# Minibinder edits against a SUKH-3 domain protein from Massilia

A phenylalanine lay on a strand of the target, a SUKH-3 domain containing protein from Massilia, beneath helices 3 and 4 of a 64-residue minibinder. All structures and changes in binding described here were computed, not measured.

Target: MTYSDQTLAILHDAGWTEERRVPVEALRERLAAAGFVPHPAALAFLTRFEGLGFTHPSSKYEDGKNTCHFDLDRVIGQVDVDDIDDFSASVGTRLCPVGEINRGNSIVAIGEDGRVFSYYSPFIALQTRTVDEAIAHFLSEGKAIATRAYDGNPLSFA

Starting binder: SVEEEFERLVRVMRELGVPEEDIEELRRLRLTQREIERGMILLDETEEPRENVKTQIKTIKKRR

Predicted structure:
Amino acid sequence: MTYSDQTLAILHDAGWTEERRVPVEALRERLAAAGFVPHPAALAFLTRFEGLGFTHPSSKYEDGKNTCHFDLDRVIGQVDVDDIDDFSASVGTRLCPVGEINRGNSIVAIGEDGRVFSYYSPFIALQTRTVDEAIAHFLSEGKAIATRAYDGNPLSFA
Amino acid sequence: SVEEEFERLVRVMRELGVPEEDIEELRRLRLTQREIERGMILLDETEEPRENVKTQIKTIKKRR
Repeated sequence: MTYSDQTLAILHDAGWTEERRVPVEALRERLAAAGFVPHPAALAFLTRFEGLGFTHPSSKYEDGKNTCHFDLDRVIGQVDVDDIDDFSASVGTRLCPVGEINRGNSIVAIGEDGRVFSYYSPFIALQTRTVDEAIAHFLSEGKAIATRAYDGNPLSFA
Repeated sequence: SVEEEFERLVRVMRELGVPEEDIEELRRLRLTQREIERGMILLDETEEPRENVKTQIKTIKKRR
């Protein structure tokens, strides 16, 4: 994935570099200890972005700025394992939480199949169809592909 | 202020065709800052604003 100049500027301002890696085994252990399933798609994202927070331009807030972060310690404290299990069943892929968007209003979870979702109960949004698209999508405040309200039944995100 | 942000949410709801009855129900609920922000996020990202506002009202009432 080639990032735009604007995305790169936001990434670099937060301390990201192309070579930056968070050790995968430590990420796996932290997620598993909290009761989550650290599948490969989630780990591939987290090894690049865990521990970083970003401020980016926004049309959602009056001051024109929004924030997101992929700090795993913060996420683990905010996510109910029972909720993630319910939503995994509903969307048809195993979800692993990886961060928060919209100033902490929504949890970001990556599916084992590579789809990237966000949610604040009962609303679940499909944000990208592949994990490689996720960071640029969030930093440009990309539009969700679809939003659904969870009611206990399977959800379709065609 | 919270009041100013709620009135911004009201303007967006009206533009999207949310019934005044539902807007007034949200006003009676005295939304917190967080609830207003989630309303703006929902309305910016949804194709079904009328149904989703009704769901939001029910969710807030259930939690209170």

Each mutant was compared with the template, the best design up to that point. Edited positions belong to the binder, and the residues they contact belong to the target.

## 1. N52V and K62R

On helix 4, N52 packed against target F123, while binder K62 had no steady contact. The mutant was predicted to bind about as tightly as the template, which was kept. V52 only grazed F123 and R62 remained free, suggesting that the original packing contributed little.

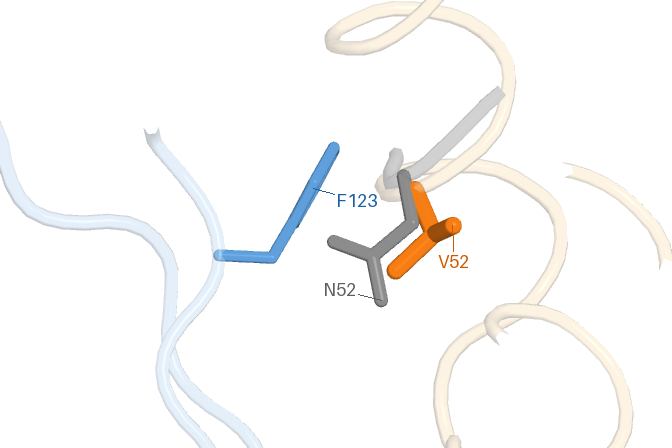
N52V beside F123, with the old side chain gray, the new one orange and target residues blue. Only one of the repeated predictions is pictured each time, with dashes for its possible hydrogen bonds; the discussion ignores those that don't recur across predictions.

## 2. T55I

T55, on helix 4, also rested against F123. Predicted affinity was sharply lowered, and the edit was dropped. No reliable pose emerged; the larger isoleucine may have been difficult to accommodate in this setting.

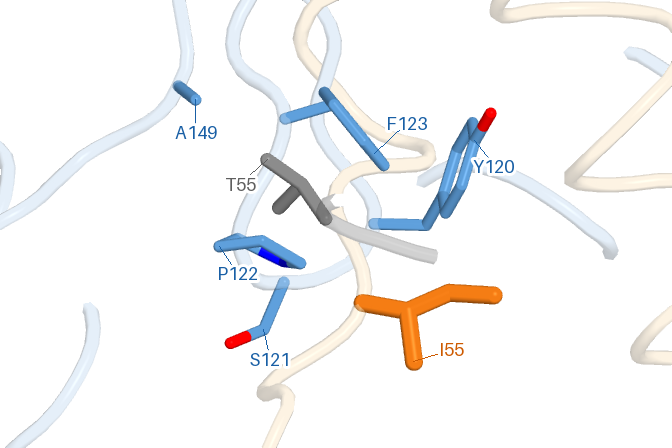
T55I laid onto the template's pose, near P122, F123 and A149.

## 3. R63Q

R63, at the end of helix 4, hydrogen-bonded to the backbone of target S121. Computed binding was judged about equivalent, and the template stood. Glutamine made no lasting contact, so the bond appeared dispensable.

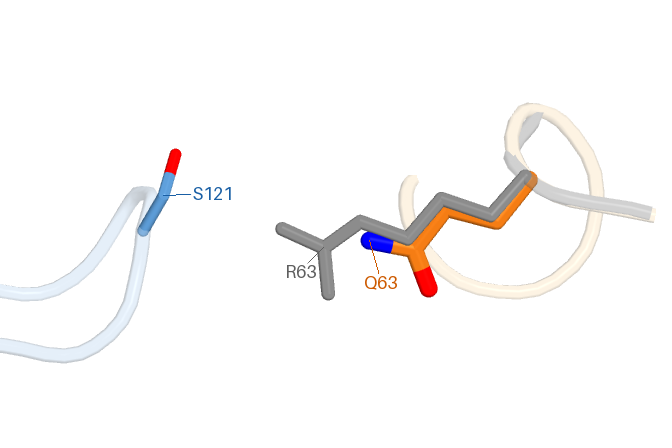
R63Q beside S121.

## 4. E37S and L42F

On helix 3, E37 packed against target Y61 and hydrogen-bonded to N105, while L42 touched F123. The complex was predicted to form far less readily, and both edits were discarded. The pose was uncertain. Serine may have been too short to reach N105, or phenylalanine too bulky beside F123.

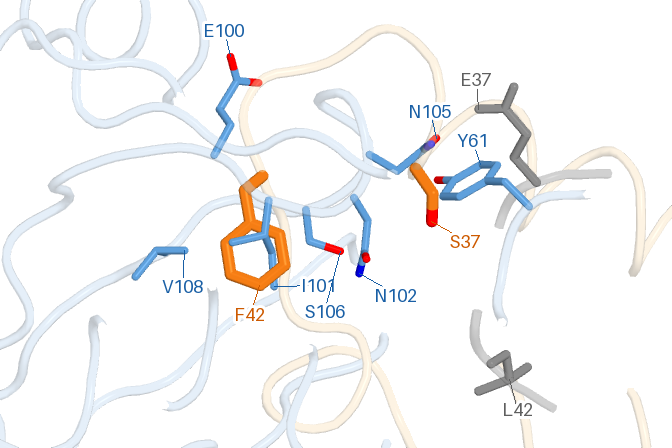
L42F and E37S laid onto the template's pose, with Y61, N102 and N105 among the residues drawn.

## 5. T55I and T59S

T55 touched F123, and T59, one helical turn later, touched target P122. With both edits applied, predicted binding was enhanced, and this mutant became the template. I55 reached the nonpolar A149 as well as F123, while S59 stayed against P122. Since T55I alone had fared badly, the smaller serine may have made room for isoleucine, although T59S was never tested alone.

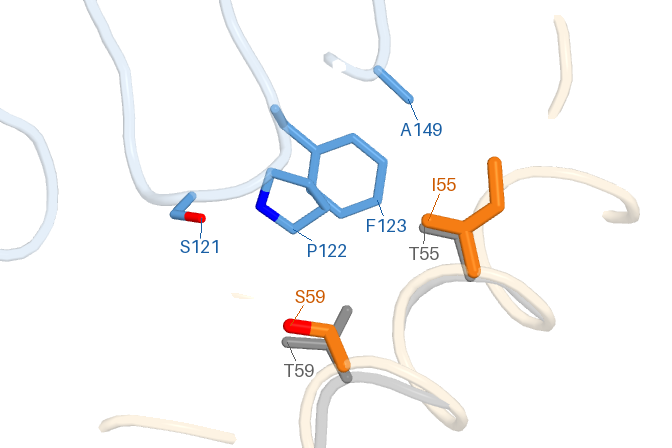
T55I and T59S near P122, F123 and A149.

## 6. E37G and R63Y

E37 contacted Y61 and N105, and R63 bonded to the S121 backbone. The mutant was predicted to bind far less tightly and was rejected. It could not be placed with confidence. Glycine removes the hydrogen-bonding side chain and tends to destabilize helices, but the tyrosine could also have been responsible.

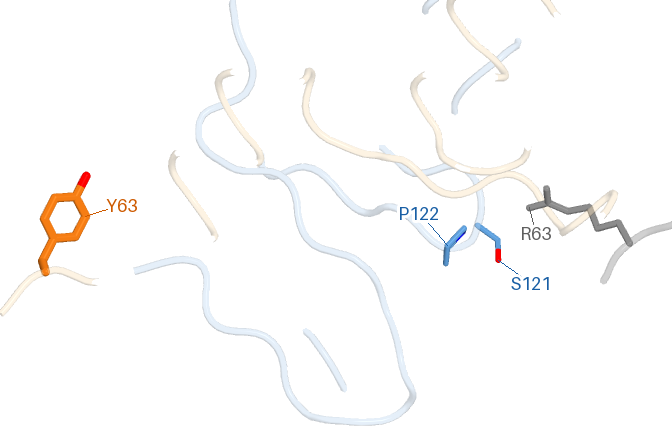
R63Y laid onto the template's pose, near S121 and P122.

## 7. R34Y and I41N

On helix 3, R34 hydrogen-bonded to target N105 and the R103 backbone, while I41 packed against N102 and N105. Modelled affinity fell steeply, and the template was retained. No dependable pose was found. Losing either arginine's hydrogen bonds or isoleucine's nonpolar packing could have loosened the hold on N105.

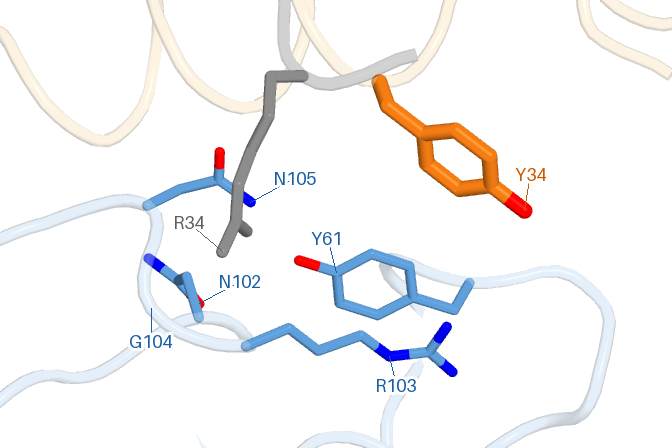
R34Y laid onto the template's pose, near N102, R103, G104 and N105.

## 8. N52R and S59P

N52 lay against F123 and S59 against P122. Computed binding was judged much worse, and neither edit was kept. The binder's placement was unresolved. Proline lacks the backbone NH that a helix needs and may have distorted helix 4, though its effect was not separated from the arginine's.

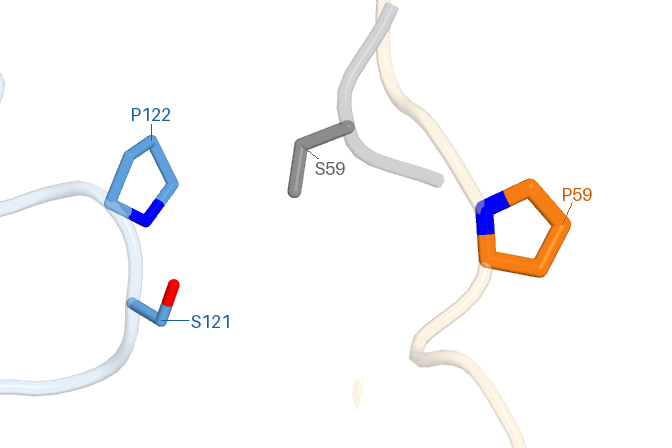
S59P laid onto the template's pose, near S121 and P122.

## 9. R34Y

Only R34, with its bonds to N105 and the R103 backbone, was changed. The complex was expected to form far less readily, and the edit was discarded. Again the pose was uncertain. R34Y thus sufficed for a loss like that of mutant 7, probably because a rigid ring cannot reproduce arginine's flexible reach and hydrogen-bond donors.

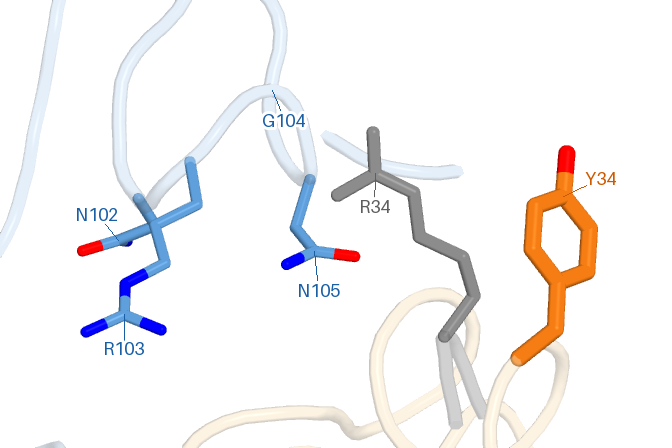
R34Y laid onto the template's pose, beside R103, G104 and N105.

## 10. R30K and Q56Y

R30, in a binder loop, had no steady contact; Q56, on helix 4, packed against F123. Binding was predicted to improve, and this mutant became the template. K30 stayed free, while Y56 lay against F123. Aromatic packing was a plausible cause, but the edits were not separated.

Elsewhere, binder R8 gained a bond to the target's S59 backbone, I41 reached K60, and R38 lost its bond to the N105 backbone. Binder E4 came close to target E62.

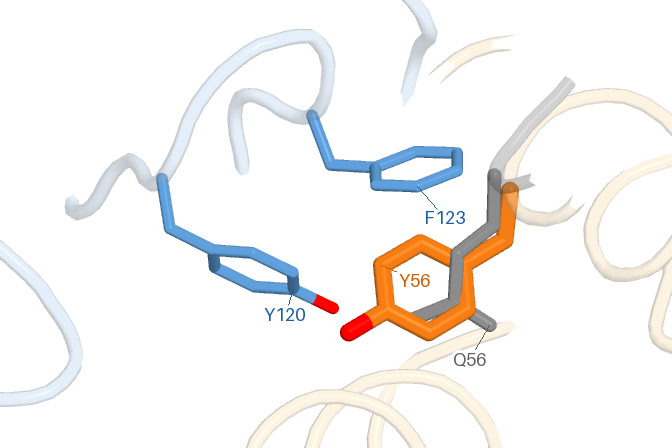
Q56Y near Y120 and F123.

## 11. E4A

E4, on helix 1, sat near the like-charged target E62. The mutant was predicted to bind about as tightly as the template and was not adopted. Alanine made no stable contact, suggesting that the repulsion it removed had cost little.

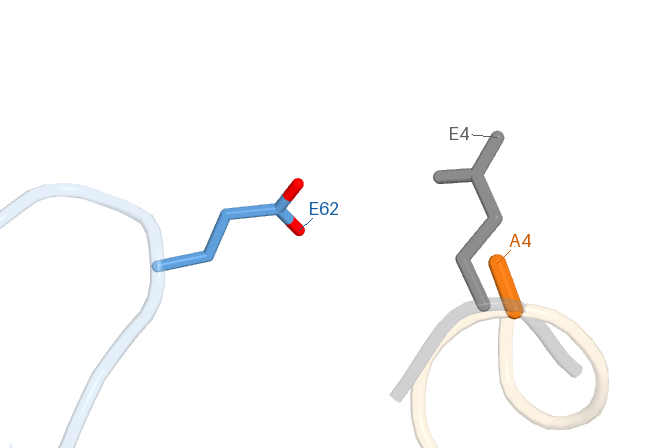
E4A beside E62.

## 12. E4Q and E37L

E4 lay near E62, while E37 touched Y61 and bonded to N105. Predicted affinity was greatly lowered, leaving the template unchanged. Q4 only brushed E62. L37 kept the packing on Y61 but could not hydrogen-bond. Binder R34 also lost its R103 bond and its packing on N105, and R38 lost its N105 bond. Because E4A had been neutral, E37L was the likelier cause: the glutamate may have organized both arginines around N105.

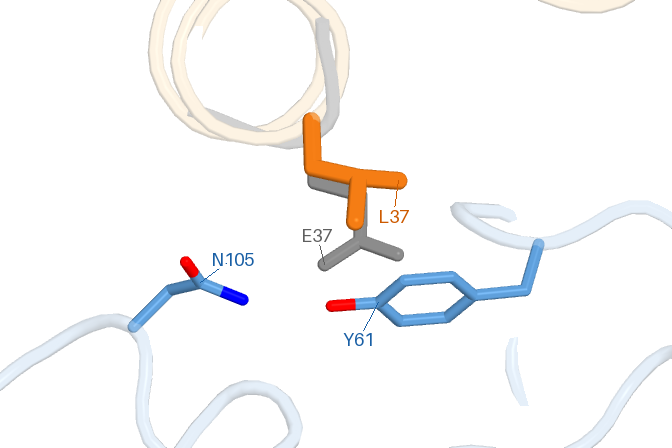
E37L near Y61 and N105.

## 13. N52F and R63Q

N52 packed against F123, and R63 now scarcely reached S121. Computed binding was judged about equivalent, and the template stood. F52 extended to target T147 and R148, while Q63 remained marginal. R38 regained its N105 backbone bond, but R34 lost its R103 bond and I41 left K60, so gains and losses may have cancelled.

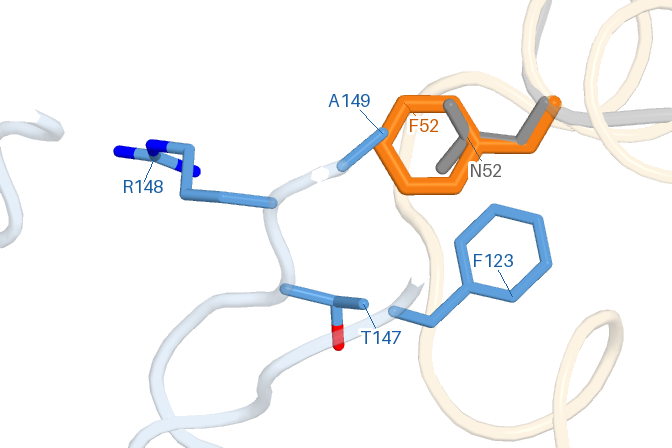
N52F near F123, T147, R148 and A149.

## 14. E5N and R34W

E5, on helix 1, grazed E62; R34 bonded to N105 and the R103 backbone. The complex was predicted to form less readily, and the mutant was rejected. N5 still grazed E62, and E4 moved away from it. W34 packed against N105 without arginine's hydrogen bonds. Their loss was the probable cause, consistent with R34Y.

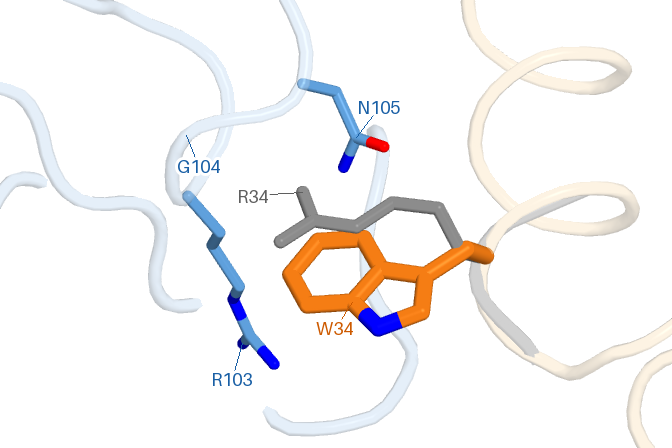
R34W near R103, G104 and N105.

## 15. N52H

N52 rested against F123. With the edit applied, modelled binding was enhanced, and the mutant became the template. H52 kept F123 and added T147. A compact, polar ring may have suited the space between an aromatic and a hydroxyl-bearing residue. Contacts alone did not explain the gain, since phenylalanine had also reached T147.

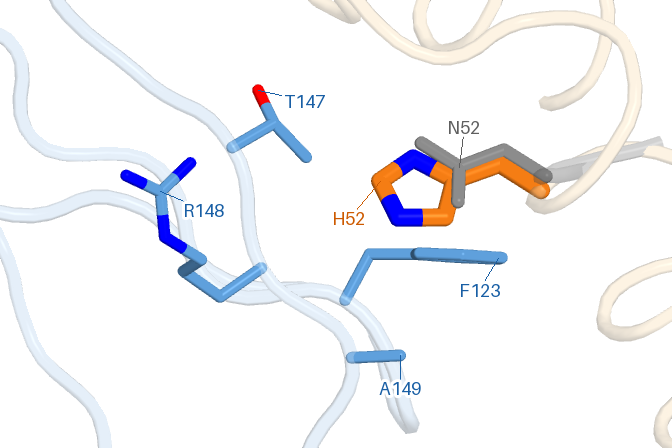
N52H near F123, T147, R148 and A149.

## 16. E5D

E5 now lay close to the like-charged E62. The mutant was predicted to bind about as tightly as the template, which was retained. Aspartate preserved the charge and presumably the repulsion. A new salt bridge between binder R8 and E62 brought no evident benefit.

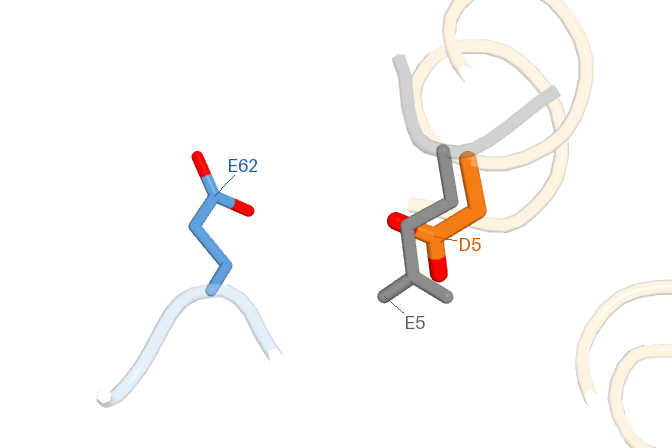
E5D beside E62.

## 17. R8T

R8, on helix 1, hydrogen-bonded to the backbone of target K60. Predicted affinity was neither clearly raised nor lowered, and the edit was not kept. Threonine lost the contact, while R38 gained a bond to the N105 backbone. Either this compensated, or R8 had contributed little.

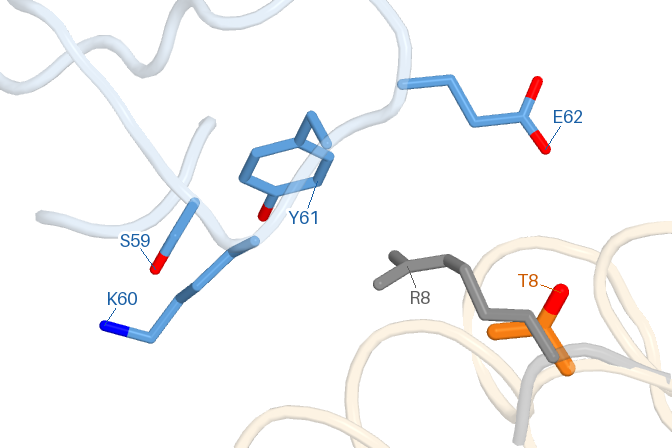
R8T near S59, K60, Y61 and E62.

## 18. I55V

I55 packed against F123 and A149. Computed binding was judged about equivalent, and the template was kept. The shorter valine touched only F123, suggesting that the reach to A149 was not essential.

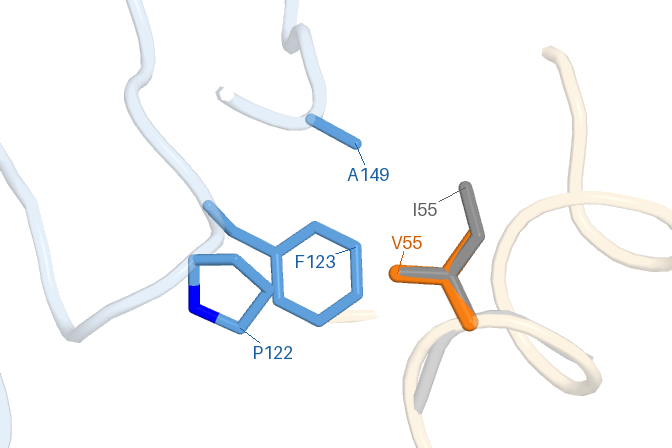
I55V near P122, F123 and A149.

## What the target wants from a binder

The best design was mutant 15, carrying R30K, N52H, T55I, Q56Y and T59S. It was predicted to bind far better than the starting binder, with a confidently modelled interface.

Final binder: SVEEEFERLVRVMRELGVPEEDIEELRRLKLTQREIERGMILLDETEEPREHVKIYIKSIKKRR

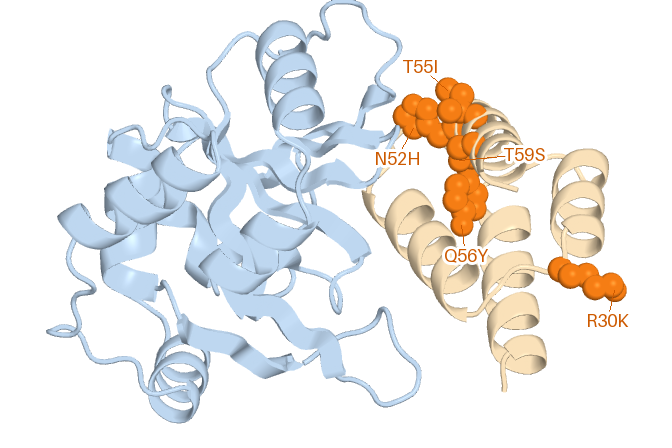
The final complex, with the target pale blue, the binder pale orange and side chains that differ from the start as orange spheres.

Around target N105, the predictions favored a hydrogen-bonding network from helix 3: arginine at binder position 34 and glutamate at 37, alongside R38 and the nonpolar I41. In the final model, R34 also bonded to the G104 backbone. Further along, binder D44 formed a salt bridge with K60, E45 bonded to Q127 and E47 to the T147 backbone, although these positions were never varied.

Around target F123, the predictions favored rings and branched nonpolar side chains: histidine at 52, isoleucine or valine at 55 and tyrosine at 56, beside the retained L42. A small serine suited position 59, against P122. The tyrosine and serine were supported only as parts of paired edits. Binder positions 4, 5 and 8, and glutamine at 63, appeared to matter little.

The predictions argued against aromatics at 34 and against isoleucine at 55 while threonine remained at 59. Less directly, they disfavored replacing E37 with a short or nonpolar residue, or placing proline within helix 4.